# Designing a minibinder against a HEPN domain-containing protein

The target is a HEPN domain-containing protein from unclassified Candidatus Micrarchaeota, and the sequence may cover just one domain.

Target sequence: MRPESLNWLKQAKEDLKTAKINFGQGRWYVVAFFCQQSAEKALKAMIIEEKRVYPDGHGIIEFGRAAKAPKQVLTALVDLNADYAVARYPDAANGVPADAYDETIAKRKLDNLETVWKWVKKWTTRQGKSREN

The starting binder has 71 residues: SEEEEMEKLLDLLEKIFAYAFYLADRFPGDKEVRELVYKLVNMVNNFEKYDYKDFAKIYEKFKDLKERLEQ

Folding the sequences together gives this model.
Amino acid sequence: MRPESLNWLKQAKEDLKTAKINFGQGRWYVVAFFCQQSAEKALKAMIIEEKRVYPDGHGIIEFGRAAKAPKQVLTALVDLNADYAVARYPDAANGVPADAYDETIAKRKLDNLETVWKWVKKWTTRQGKSREN
Amino acid sequence: SEEEEMEKLLDLLEKIFAYAFYLADRFPGDKEVRELVYKLVNMVNNFEKYDYKDFAKIYEKFKDLKERLEQ
Repeated sequence: MRPESLNWLKQAKEDLKTAKINFGQGRWYVVAFFCQQSAEKALKAMIIEEKRVYPDGHGIIEFGRAAKAPKQVLTALVDLNADYAVARYPDAANGVPADAYDETIAKRKLDNLETVWKWVKKWTTRQGKSREN
Repeated sequence: SEEEEMEKLLDLLEKIFAYAFYLADRFPGDKEVRELVYKLVNMVNNFEKYDYKDFAKIYEKFKDLKERLEQ
């Protein structure tokens, strides 16, 4: 795996850890944000490795399609995609971002992120086999 | 088919988010953009309370908002 792709994947793993830690601490909106960040970085790593292009933006549904994610993973990415917007608009008329999240929502974000990571881990294994050839 | 219906919903949501992120980046201070983006976030976080027609309606709102802001 190229160094740049590996660095993105390493940071994606750190964001997964941060999401899990914050779930244990009851920081629900932080969980959602880092779940989205973890998925985004993992997808960027895959796209850089396979297509040799640096993807722009934050649209993880589009990234998932580009990485050929199966339907179950795309559904998980739809749920996570919304969470990117939360950190950008703390003064929205509908309240602060933290008020939009509770334990039930945060648990779903983690479950969806684990669905994404099961697929990413399978992809990582295939990359190791291809390089040994 | 159920797979075909899911694909239509995924396509719609991808379009909605493309408008939302574009407008948020292009017009970050616009209150109407902020409110519509937060409505979208709430709809996704409470996905079971909404159907395809609800997402189609917010899609049209995003399209209309983009047209108005870029005139």

Two binder helices lie across a largely helical site. The first meets the target's I61, R65, L74, V78, N81, Y84 and R88, among others. The second runs along the target's D79, A82, A85 and Y89 and reaches Y101, I105, R108 and K109.

All structures and binding effects here are model predictions, and none is an experimental finding. Each variant alters the binder and is compared with the incumbent, the best design so far.

## E14K

The binder's E14 packs against the target's I61 and forms a salt bridge with R65. Which way does predicted affinity move with E14K?

Downward, so the starting design stays. K14 pairs with the target's E62 instead, and the binder's L10 and F21 lose contact with the target's V78 and G59. New packing on the second helix does not compensate. A positive charge may sit poorly so near R65, even with an acidic partner available.

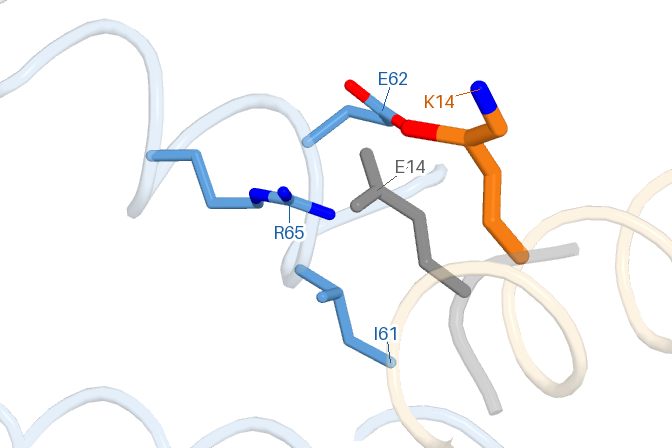
E14K beside the target's I61, E62 and R65, with the old side chain gray, the new one orange and target residues blue. Throughout, dashed lines are the polar contacts of just the one model drawn; some don't hold up in repeat predictions, and the text doesn't count them.

## Y38F

The binder's Y38 rests on the target's A92. Does the model favour or disfavour complex formation with Y38F?

Neither, and the incumbent stays. F38 lies against the target's N94, P97 and A100. The tyrosine hydroxyl appears dispensable.

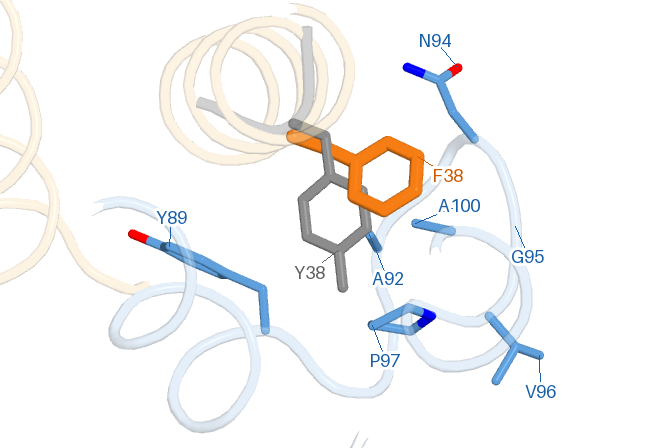
Y38F with the target's A92, N94, P97 and A100.

## F17R

The binder's F17 packs against the target's N81 and A82. Would F17R be predicted to mature affinity?

No, it erodes predicted affinity severely and is dropped. The model cannot place this binder with confidence, so its contacts are unknown. A long, charged side chain probably cannot be accommodated in the middle of the interface.

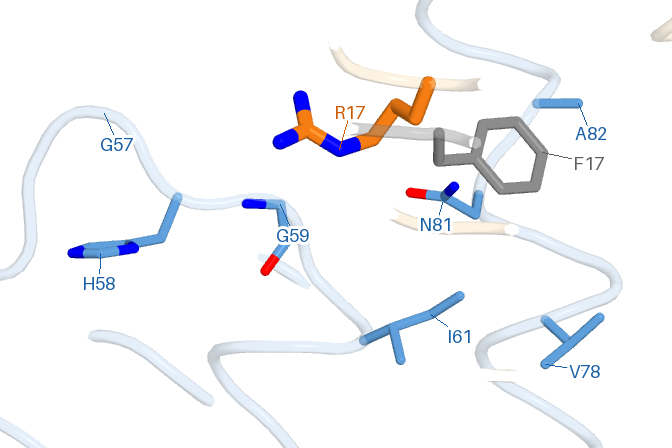
F17R with the target's I61, V78, N81 and A82.

## N45L

The binder's N45 touches the target's Y101 and I105, hydrogen-bonds to K109 and has a backbone hydrogen bond with R108. Is predicted binding diminished in the N45L variant?

No, it is about the same, and N45 stays. Leucine keeps the Y101 contact and the backbone bond but gives up I105 and K109. The bond to K109 therefore seems replaceable.

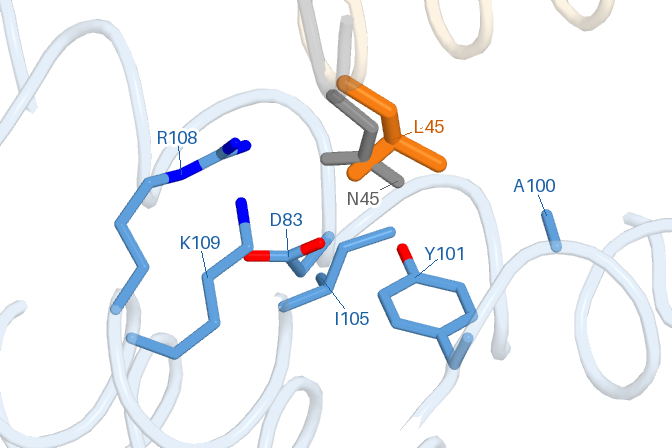
N45L with the target's Y101, I105, R108 and K109.

## Y38L

The incumbent still has Y38 against the target's A92. Which direction does computed affinity take with Y38L?

Upward, and this variant becomes the incumbent. L38 packs against the target's V96, although the binder's L13 and F21 lose contact with the target's V78 and G59. Since phenylalanine made little difference, a smaller aliphatic group may fit this target loop better than a ring.

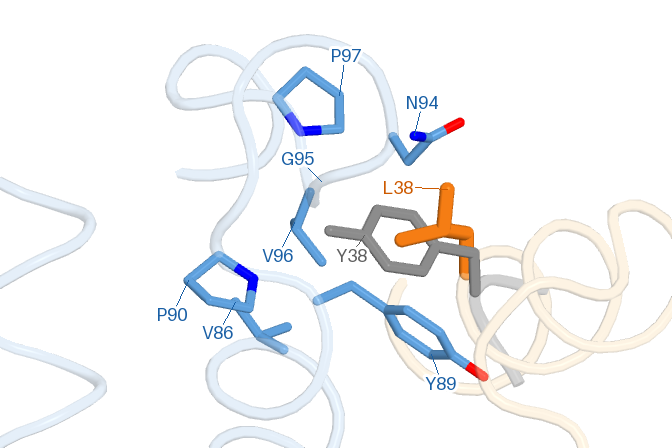
Y38L with the target's Y89, N94, V96 and P97.

## M6F

The binder's M6, early in the first helix, has no consistent contact with the target. Is complex formation predicted to be favoured or disfavoured by M6F?

Strongly favoured, and F6 is carried forward with L38. The ring packs against the target's K71 and L74. Nearby, the binder's L10 shifts from the target's V78 to R65, and the binder's L13 regains V78. A rigid hydrophobic group likely extends the interface by covering the leucine and the lysine's hydrocarbon stem.

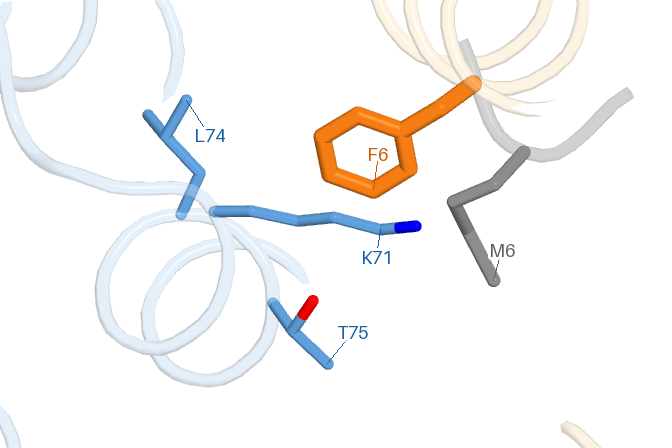
M6F with the target's K71, L74 and T75.

## L13R+F47I

The binder's L13 and F47 both lean on the target's V78. Would the model count L13R+F47I as affinity-maturing?

No, predicted affinity stays flat, and neither change is kept. Both new residues only graze V78, while the binder's E3 gains a salt bridge to the target's K71 and the binder's A24 a backbone hydrogen bond to R88. These gains may offset the lost packing, but the individual changes cannot be judged separately.

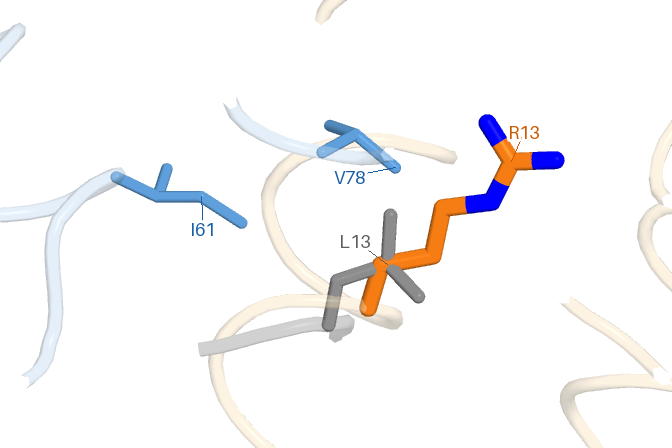
L13R with the target's I61 and V78.

## L13M

Here the binder's L13, which contacts the target's V78, changes alone. Does L13M diminish modelled binding?

No, it is essentially undiminished, and the incumbent stands. M13 still covers V78, though the binder's F47 loses touch with it. Methionine seems an adequate substitute with nothing extra to offer.

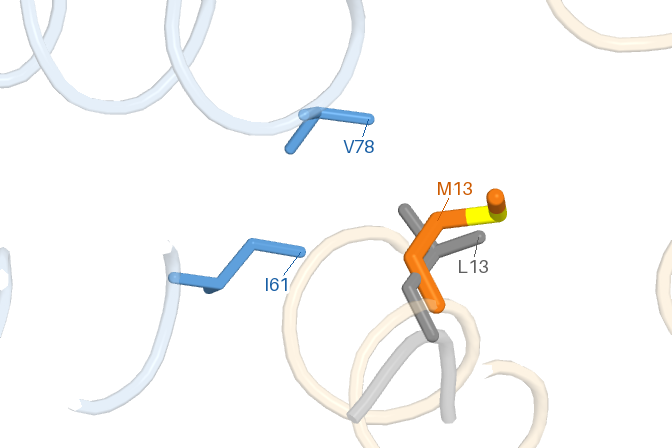
L13M with the target's I61 and V78.

## F17T+P28H

In the incumbent, F17 packs against the target's I61, N81 and A82, and the binder's loop residue P28 just brushes the target's Y89. Where does predicted affinity go with F17T+P28H?

Upward, and both changes join the incumbent. T17 packs against the target's N81 and hydrogen-bonds to it, H28 settles on Y89, and the binder's L13 reaches the target's I61. A small hydroxyl group could suit the asparagine, and histidine could offer the tyrosine a broader surface. Neither is tested alone, so the credit belongs to the pair.

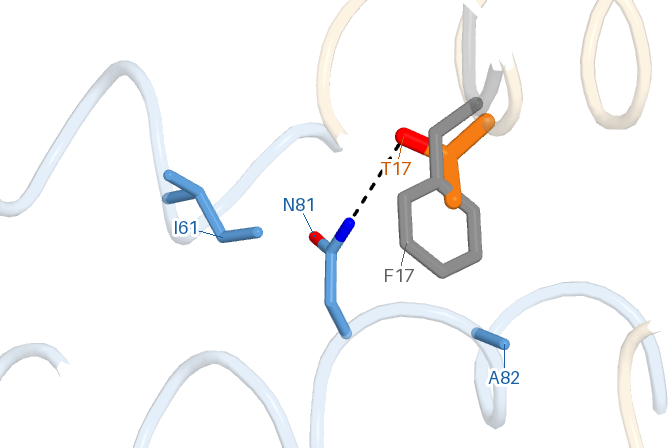
F17T with the target's I61, N81 and A82.

## L40K+F47L

The binder's L40 sits on the target's A82, and its F47 on the target's V78. Does L40K+F47L favour or disfavour the modelled complex?

It strongly disfavours it and is discarded. K40 scarcely reaches the target's N81, and L47 scarcely reaches V78. The binder's N45 also loses the target's I105 and a hydrogen bond to the A100 backbone. Lysine in a hydrophobic spot is the likelier cause, since an earlier pair tolerated a smaller residue at 47, but no variant isolates it.

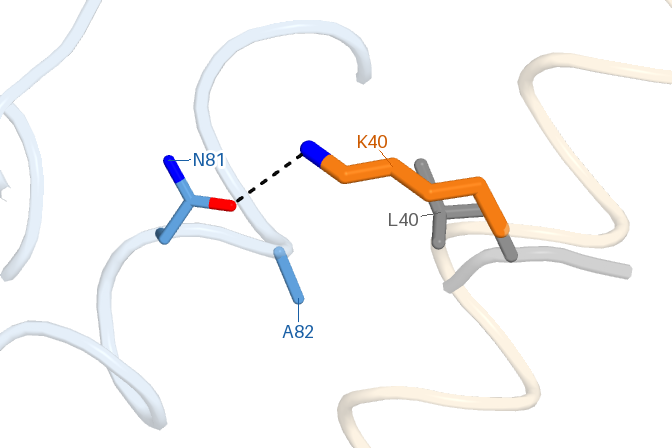
L40K with the target's N81 and A82.

## L10S

The binder's L10 packs against the target's I61 and R65. Is L10S expected to be an affinity-maturing change?

No, it sharply erodes predicted affinity, and L10 stays. Serine makes only marginal contact with the target's I61, R65 and V78, and the binder's L13 loses both I61 and V78. A short polar side chain probably leaves a gap that loosens the surrounding packing.

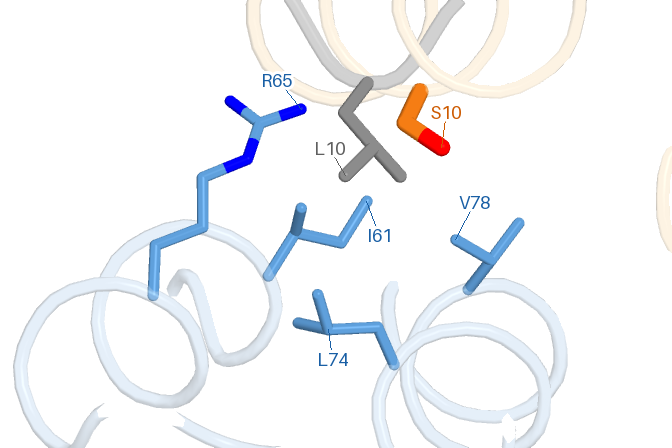
L10S with the target's I61, R65, L74 and V78.

## L10Y

The same binder leucine, against the target's I61 and R65, now becomes tyrosine. Is computed binding diminished in the L10Y variant?

Yes, greatly, and the incumbent holds. Y10 packs against the target's L74, T75 and V78 and hydrogen-bonds to T75. However, it leaves I61 and R65, while the binder's F6 loses L74 and its L13 loses I61 and V78. Together with serine, this suggests a need for a medium-sized hydrophobic residue that fits among its neighbours.

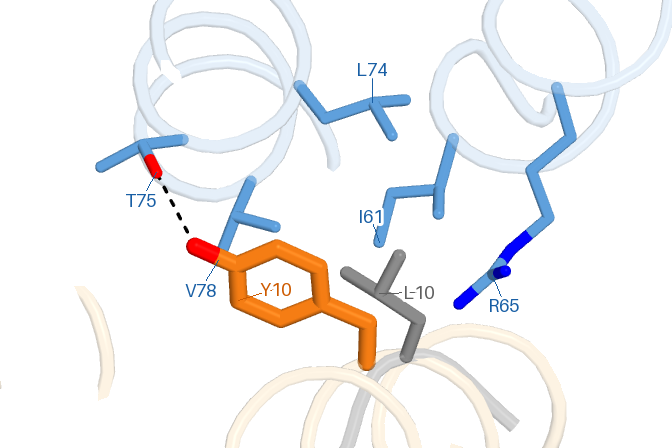
L10Y with the target's I61, R65, L74, T75 and V78.

## E14P

The binder's E14 now packs against the target's I61, E62 and R65, retaining its salt bridge to R65. Which way does E14P move modelled affinity?

Downward, so it is not kept. P14 touches I61 and E62 but loses R65, and the binder's L10 slips off I61. Proline lacks the backbone NH used in helical hydrogen bonding and may distort the first helix.

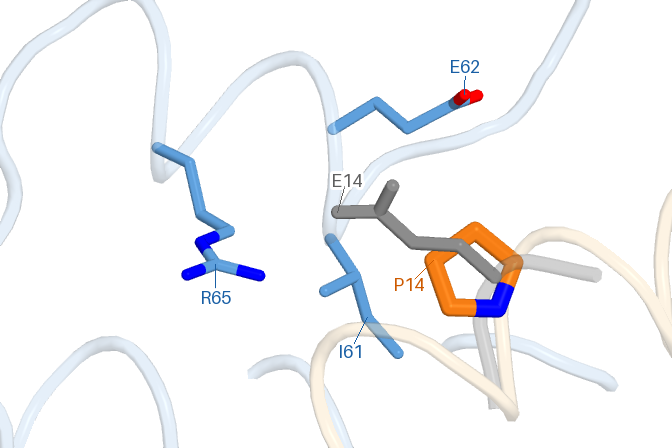
E14P with the target's I61, E62 and R65.

## E14M

Methionine is next to replace the binder's E14, with its packing on the target's I61, E62 and R65 and its salt bridge. Is predicted complex formation favoured or disfavoured by E14M?

Neither, and E14 remains. M14 packs against the same target residues without a salt bridge. Read alongside lysine and proline, this suggests that the position needs a helix-compatible side chain that can lie against R65 without repelling it. Negative charge appears optional.

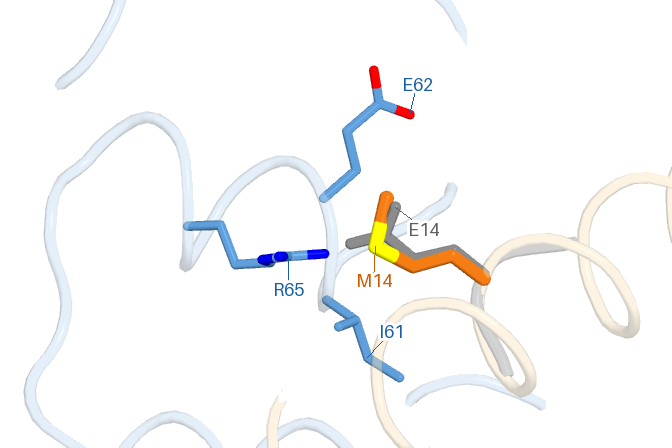
E14M with the target's I61, E62 and R65.

## D25E

The binder's D25 forms a salt bridge with the target's R88. Would D25E mature affinity in the model?

No, predicted affinity stays level, and D25 is retained. The longer E25 hydrogen-bonds to the target's Y84 and packs against R88 without the salt bridge. One polar interaction seems to be exchanged for another of similar value.

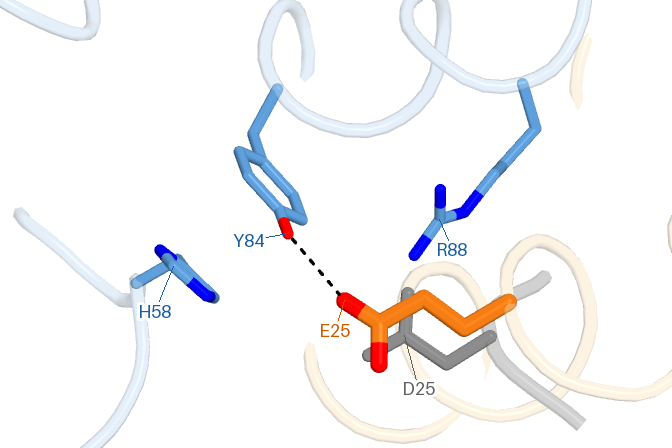
D25E with the target's H58, Y84 and R88.

## N45Q

In this incumbent, N45 hydrogen-bonds to the target's K109 and A100 backbone, packs against I105 and keeps its backbone bond with R108. Does N45Q diminish predicted binding?

Yes, and it is set aside. Q45 touches I105 and K109 and keeps the R108 bond, but loses the hydrogen bonds to A100 and K109. The binder's V37 and V41 also shift off the target's Y89 and Y101. Leucine was tolerated in an earlier background without the K109 bond, so glutamine's extra length may matter more than the lost bonds.

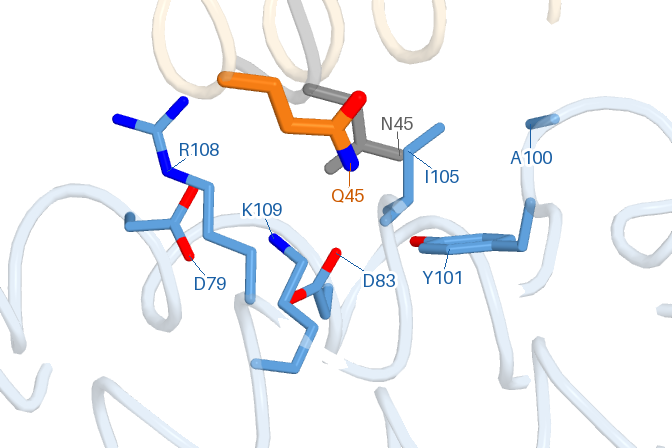
N45Q with the target's A100, Y101, I105, R108 and K109.

## The resulting design

The best design is M6F+F17T+P28H+Y38L. It is predicted to bind far better than the start, and its interface is modelled with confidence.

Final sequence: SEEEEFEKLLDLLEKITAYAFYLADRFHGDKEVRELVLKLVNMVNNFEKYDYKDFAKIYEKFKDLKERLEQ

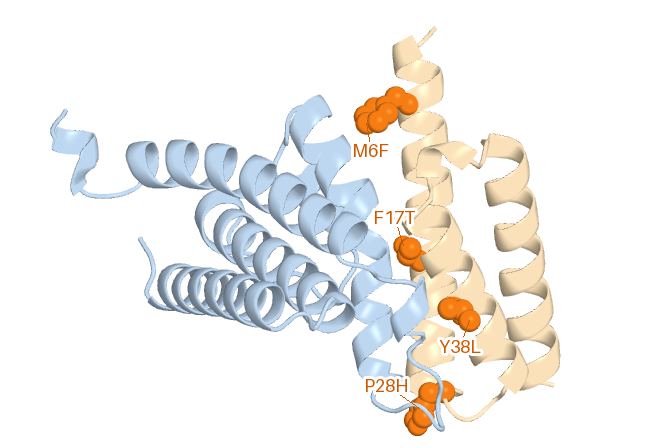
The whole final complex, with the target pale blue, the binder pale orange and side chains that differ from the start as orange spheres.

## What this target wants

The predictions favour hydrophobic packing along the binder's first helix, with phenylalanine at 6 against the target's K71 and L74, and leucine at 10 against I61 and R65. Binder position 13 accepts leucine or methionine over the target's V78, and 14 accepts glutamate or methionine beside R65. As a pair, threonine at 17 and histidine at 28 are favoured, facing the target's N81 and Y89. Either acidic residue serves at 25, near R88.

On the second helix, the predictions favour leucine over an aromatic at 38, where it finally rests on the target's P97, and asparagine or leucine at 45. Keeping L40 over the target's A82 looks prudent. The binder's E7 and D11 pair with the target's R65, and its F21 packs against H58, A82, Y84 and A85, but these positions are untested.

The predictions argue against serine or tyrosine at 10, lysine or proline at 14, arginine at 17, glutamine at 45 and the pair L40K+F47L. A new hydrogen bond or salt bridge does not by itself ensure better predicted binding, especially when neighbouring packing is lost.